Engineer: A phenylalanine in one of the target's loops sits against the first and third helices of our minibinder. The target is a nitrogen fixation protein from Streptomycetaceae.

Target sequence: MDEQENVAWCPSSKPDRPEAVVLGVHADSDGLSYLDTPVPAAEATVFLPVDVLPTKAIRFAAHCYAECAQRVGDDCGLVTKVARHAPSVEESSLPKCHLRPRCKWWQQTGIDACRRCPLVVHDVKVGDELTMRIANPNVAADEV

Starting binder: MSKEELIKLFFKNLDIIAKPLGISDEEVEEIKKKVIEIVNNKDLSDEEVHEILTEIFHDILLNR

Modelled complex:
């Protein structure tokens, strides 16, 4: 049981962490529909075919861990690139997000991250150059 | 997982994702009835039930 409420979370994780939960689901290319109630990732993935990338349809969240390839010192390098370079949703209001109080992206970057978070998912088969450079941990924010 | 455990988990997952995906209460009930009918087919193994539920869940997530 995670009793420490100050552990930061990443809203764009893989489902294989033991604490991983479903943050939301994608419908077509309309962005992310956030769940009201988190679902353990292990439960959600029981019904996904082995040949389908779970992250194509489902946004997962897990702890922001120190060994993450995207980490730059104490900061998340990914959200720095997302906030600076990724497209923003058109709406001025933020979606309700149960993760936000513990979200590293919110804590580090605030509203600029949340306006882009719904659109961060990308189809690896048809990815554009910008999306791939943002996601690549070897590309610094000033090199995107 | 047993058939009973798989069904319970499937219904839990369906109830949670339905609203974000725009699936009506009527559609949810139709899906649940289909699943119950499948489980009542006495010749299916736990693995076969799992495969069928996976196909249904995949269609729900990726065809919306």
């Amino acid at each position: 049981m995670d009793e420490q409420e100050n552990v930061a979370w990443c809203p764009s994780s893989k489902p294989d962490r033991p604490e991983a939960v479903v943050l939301g689901v994608h419908a077509d290319s309309d962005g992310l529909s956030y769940l009201d109630t988190p679902v353990p990732a292990a439960e959600a993935t029981v019904f996904l075919p082995v040949d389908v990338l779970p992250t194509k349809a489902i946004r997962f969240a897990a702890h922001c861990y120190a060994e993450c390839a995207q980490r730059v010192g104490d900061d998340c390098g990914l959200v720095t690139k997302v906030a600076r370079h990724a497209p923003s949703v058109e709406e001025s209001s933020l979606p309700k997000c149960h993760l936000r109080p513990r979200c590293k992206w919110w804590q580090q970057t605030g509203i600029d991250a949340c306006r882009r978070c719904p659109l961060v998912v990308h189809d690896v088969k048809v990815g554009d150059e910008l999306t791939m450079r943002i996601a690549n941990p070897n590309v610094a924010a000033d090199e995107v | 997982m047993s058939k009973e455990e798989l069904i319970k988990l499937f219904f839990k997952n369906l109830d949670i994702i339905a609203k974000p995906l725009g699936i009506s209460d009527e559609e949810v009930e139709e899906i649940k009835k289909k699943v119950i009918e499948i489980v009542n087919n006495k010749d299916l193994s736990d693995e076969e039930v799992h495969e069928i539920l996976t196909e249904i869940f995949h269609d729900i997530l990726l065809n919306r």

What surrounds that residue?

Analyst: That is target F47, ringed by binder L6, L9, F10, H50, L53, T54 and F57. Binder K12 and N13 engage target E43, while I16, P20 and L21 face the patch around target V25, S33 and L35. All structures are computer models, and the outcomes are predictions drawn from them rather than measurements.

Engineer: What happens with F10V, L21Y and H58W in the binder?

Analyst: Predicted affinity is far lower. Originally F10 meets target F47, L21 meets V25, and H58 lies against P49 and V52. The mutant cannot be placed reliably, so its contacts and the responsible mutation are unknown.

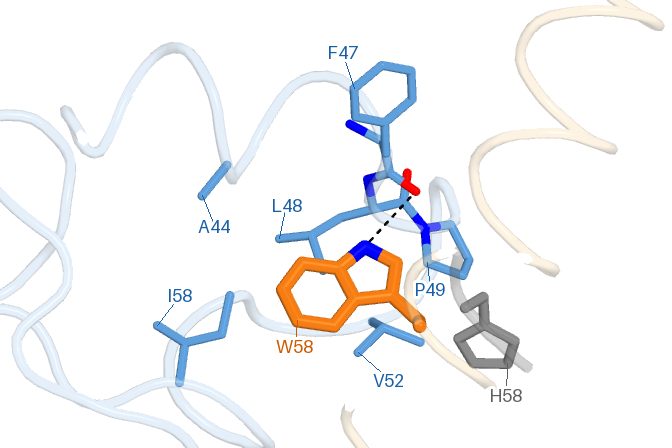
H58W near target F47, P49 and V52, with the old side chain gray, the new one orange and target residues blue. Here and below, any dashes link polar atoms that lie close in one sampled model; the text goes by what most predictions agree on, which may be fewer bonds.

Engineer: And L9F, H58I and R64K?

Analyst: Predicted affinity is lower than for the start. L9 normally nestles against target E43, V46 and F47, while R64 only grazes A27 and D28. A ring at 9 might crowd that spot, but the binding pose is uncertain and H58 changes too.

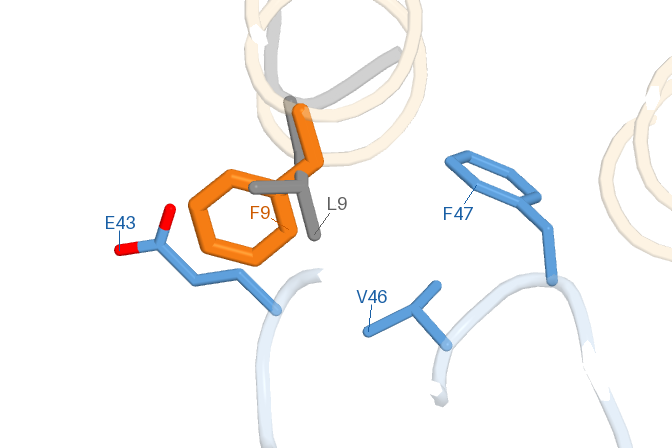
L9F beside target E43, V46 and F47.

Engineer: How about L6I, L9I and L62V?

Analyst: They give far lower predicted affinity, with no dependable pose. L6 and L9 both border target F47, whereas L62 only brushes V52. Each replacement branches close to the backbone, which may suit these helices less well than leucine.

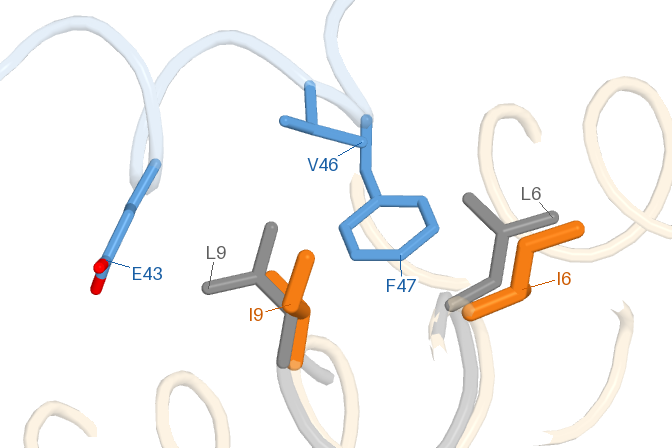
L9I and L6I beside target E43, V46 and F47.

Engineer: What does I16H do?

Analyst: Predicted affinity is far higher, making this the best design so far. In the first helix, isoleucine touches target L35 and V39; histidine touches T37 and V39. A flat, partly polar ring plausibly suits this mix of polar and greasy loop residues.

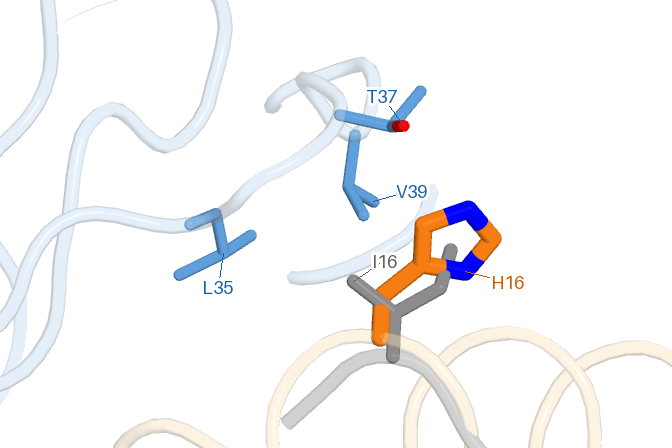
I16H among target L35, T37 and V39.

Engineer: Keeping H16, what about H50F and F57I?

Analyst: Predicted affinity falls a long way. Both sit in the third helix. F50 still touches target V46 and F47, but cannot make histidine's hydrogen bond to the V46 backbone. I57 keeps F47 and loses L48, and binder H16 loses T37. Either mutation could be responsible.

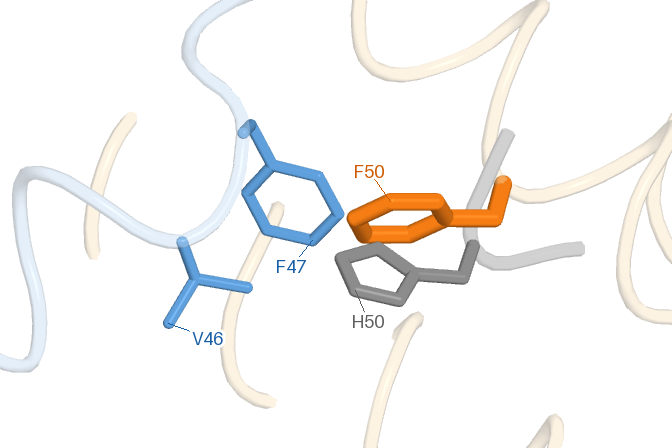
H50F beside target V46 and F47.

Engineer: And H16I, P20L and F57M?

Analyst: Predicted affinity is far lower. The restored I16 only skims target L35 and V39. L20 keeps proline's neighbours but loses the backbone hydrogen bond to S33, and M57 loses L48. Binder I17 and L61 also lose contacts. Undoing the histidine probably explains part of the drop.

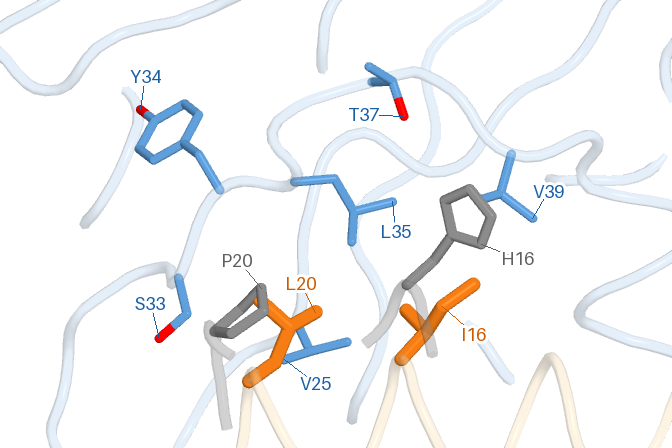
P20L and H16I near target V25, S33, L35, T37 and V39.

Engineer: What comes of P20A with L62T?

Analyst: Predicted affinity rises, and this becomes the best design so far. A20 stays against target S33 and L35 but gives up V25 and the hydrogen bond. T62 has no lasting contact, where leucine grazed A57, and binder H16 loses T37. These losses don't explain a gain. Alanine may favor the helix, though neither mutation is isolated.

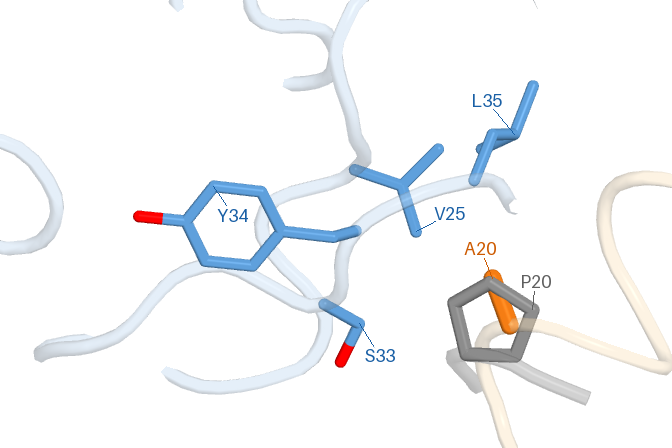
P20A beside target V25, S33 and L35.

Engineer: From there, N13L and T62I?

Analyst: Predicted affinity is essentially unchanged, so neither is kept. Position 13 trades a hydrogen bond to the target's E43 backbone for nonpolar contact with A44 and F47, perhaps an even exchange. Position 62 stays clear of the target.

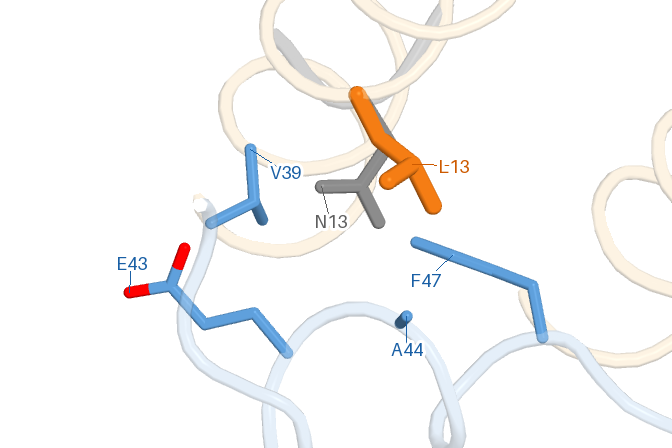
N13L near target E43, A44 and F47.

Engineer: What about L21F, T54V and L61Y?

Analyst: The mutant has far lower predicted affinity. Both new rings touch target V25, as the leucines do. V54 lacks threonine's hydroxyl and loses L48, keeping F47 and P49. Binder H50 also loses its packing against V46, and H58 loses V52. The third helix may sit less snugly, but no single mutation can be blamed.

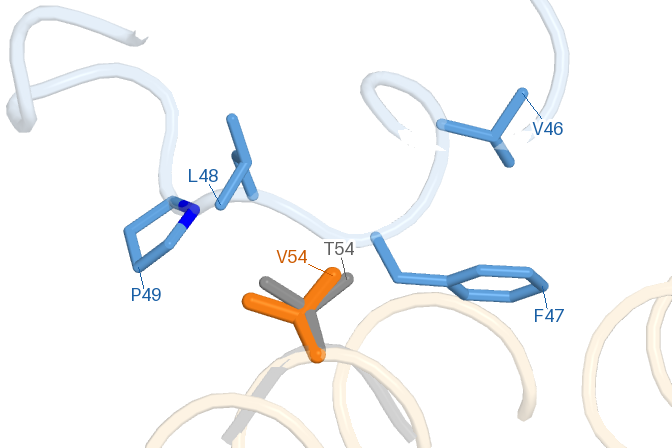
T54V near target F47, L48 and P49.

Engineer: And F10Y with N13K?

Analyst: Predicted affinity drops sharply, and the model settles on no trustworthy pose. F10 lies against target F47, and N13 bonds to the E43 backbone. A hydroxyl and a charge might be unwelcome so near the nonpolar centre, but that is conjecture.

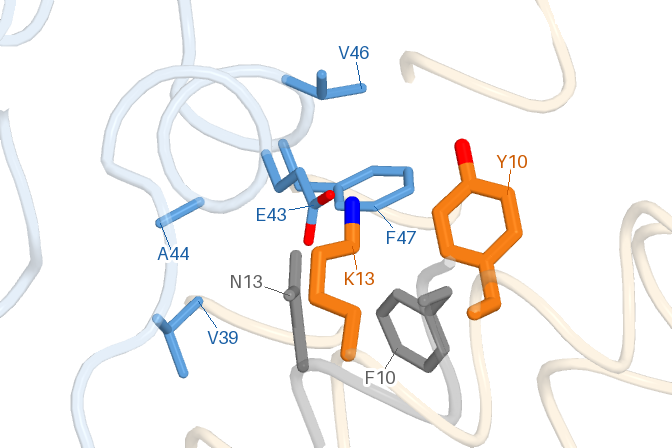
N13K and F10Y laid onto the earlier design's pose, near target E43, A44 and F47.

Engineer: How do L9F, H16R and T54G fare?

Analyst: Predicted affinity is far lower, and the placement is uncertain. The mutant alters L9 beside target F47, replaces the histidine against L35 and V39, and removes the side chain meeting F47, L48 and P49. Any of these could matter.

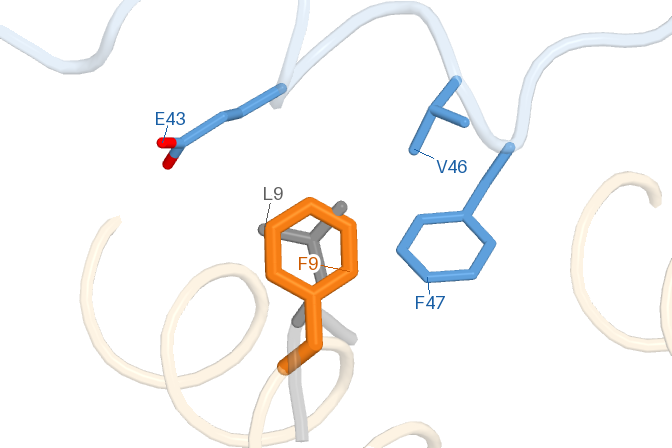
L9F near target E43, V46 and F47.

Engineer: What about L6M, I17F and F57M?

Analyst: Predicted affinity is higher, and all three join the best design so far. F17, in the first helix, reaches target L35 as well as isoleucine's partner V25. Both methionines touch F47, though position 57 loses L48 and binder H50 loses its packing against V46. Fuller coverage of the greasy V25 and L35 patch is a plausible reason, but the credit belongs to the group.

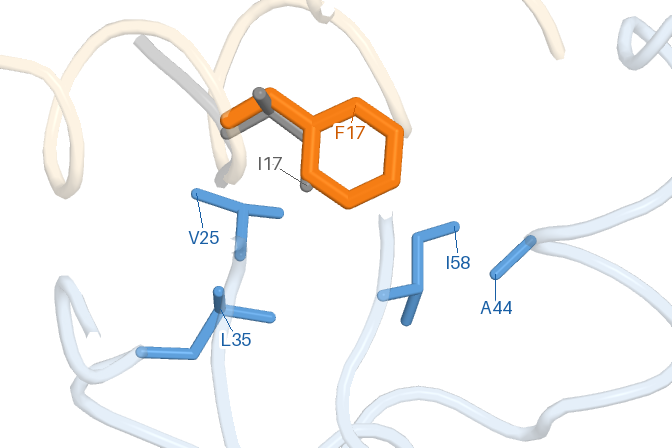
I17F near target V25 and L35.

Engineer: On that design, what does A20V do?

Analyst: It lowers predicted affinity. Valine adds target V25 to S33 and L35, and binder L61 gains I58, but binder H16 loses L35 and K19 loses D36. The extra bulk seems to displace its neighbours, so a small residue may fit better here.

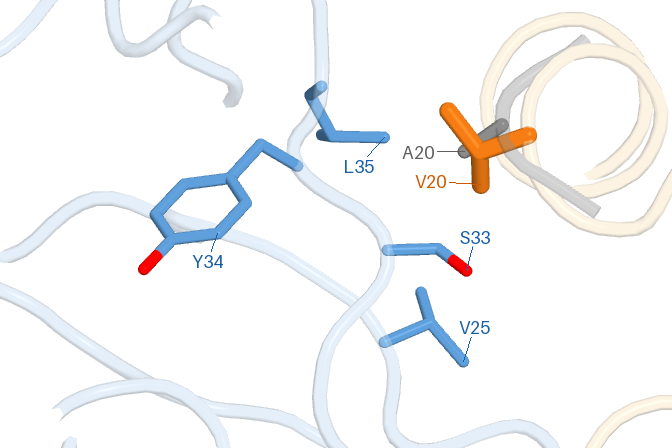
A20V beside target V25, S33 and L35.

Engineer: And M6W?

Analyst: Predicted affinity is lower. Tryptophan touches target F47 just as methionine does, and binder L61 gains I58, so the contacts don't account for the decline. A flexible chain may fit better than a large rigid ring.

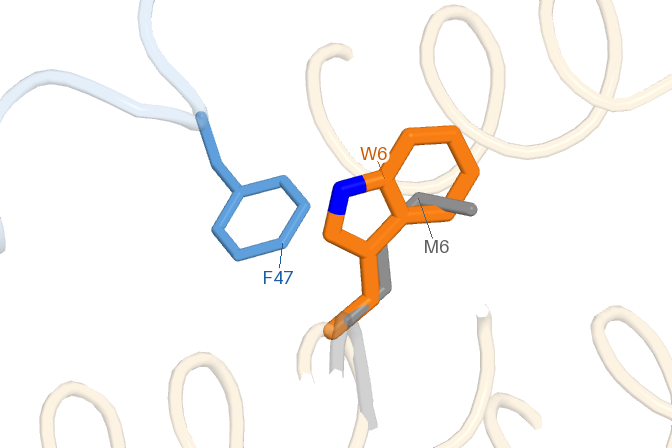
M6W beside target F47.

Engineer: What happens with L9W?

Analyst: Predicted affinity ends up far lower. Tryptophan keeps target E43 and V46 but loses F47, despite binder L61 gaining I58. With phenylalanine and isoleucine also appearing here only in losing mutants, leucine's shape seems to matter.

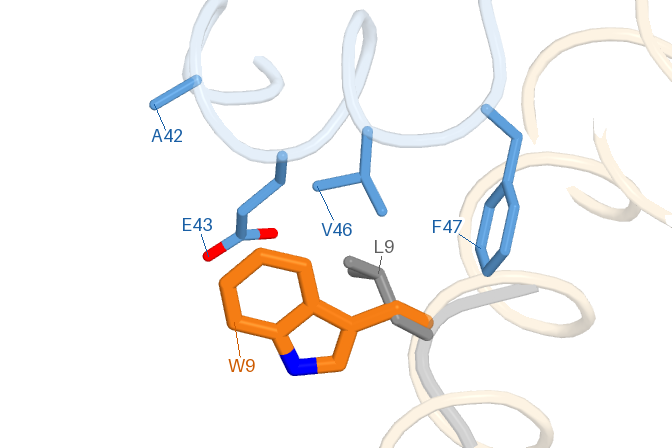
L9W near target E43, V46 and F47.

Engineer: And M6F with M57G?

Analyst: Together they give far lower predicted affinity. F6 meets target V46 instead of F47, and G57 hardly reaches F47. Binder L9 and F10 lose F47 too, while N13 and L14 pick it up; H16 loses L35 and F17 gains V22. This suggests that the whole pocket rearranges.

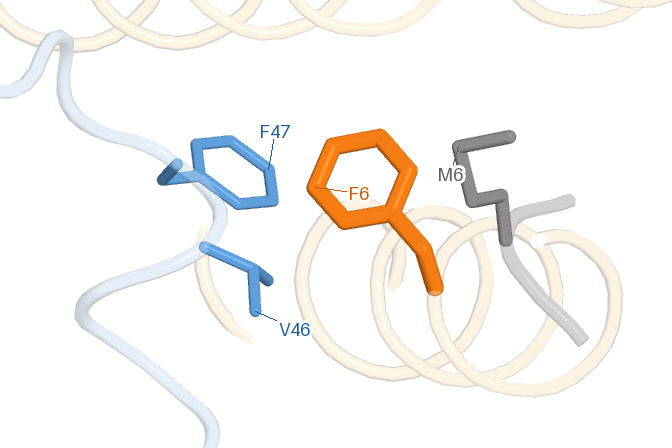
M6F near target V46 and F47.

Engineer: What about T54S and H58F?

Analyst: Predicted affinity stays about level, so neither is kept. Serine retains a hydroxyl and threonine's contacts with target F47, L48 and P49. F58 adds V52 to P49, and binder L61 gains I58, without evident benefit.

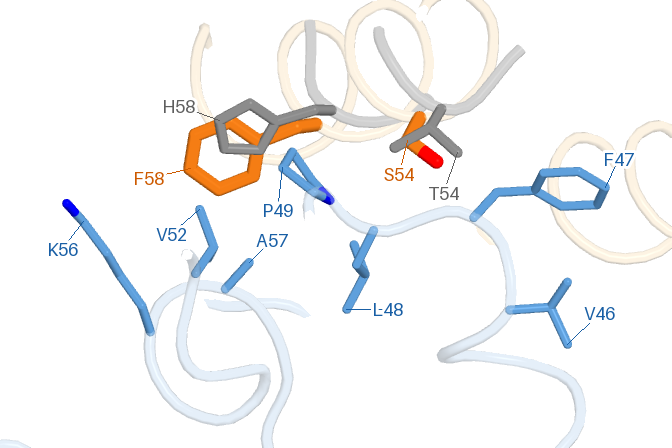
T54S and H58F near target F47, L48, P49 and V52.

Engineer: Which design comes out best overall?

Analyst: The one carrying L6M, I16H, I17F, P20A, F57M and L62T. Its predicted affinity is far higher than the start's, and its interface is modelled with confidence.

Final binder: MSKEEMIKLFFKNLDHFAKALGISDEEVEEIKKKVIEIVNNKDLSDEEVHEILTEIMHDILTNR

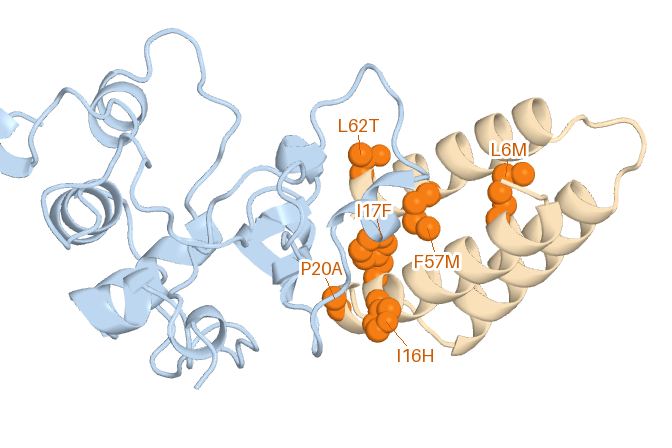
The whole final complex, with the target pale blue, the binder pale orange and side chains that differ from the start as orange spheres.

Engineer: So what does this target want from a binder?

Analyst: The predictions favor a fitted, mostly nonpolar pocket around target F47, built from binder M6, L9, F10, L53 and M57, with H50 and a small hydroxyl-bearing residue at 54. On the neighbouring patch they favor histidine at 16, the clearest single gain, alongside F17, a small residue at 20 and leucines at 21 and 61 against target V25 and L35.

Polar links line the edges: binder K12 and K19 form salt bridges with target E43 and D36, and H50 and N13 bond to the target's backbone, though N13 appears replaceable by leucine. Positions 58 and 62 show some tolerance.

The predictions argue against tryptophan at 6 or 9, valine at 20 and, less certainly, stripping side chains from the F47 pocket. Added bulk or an extra contact does not by itself raise predicted affinity.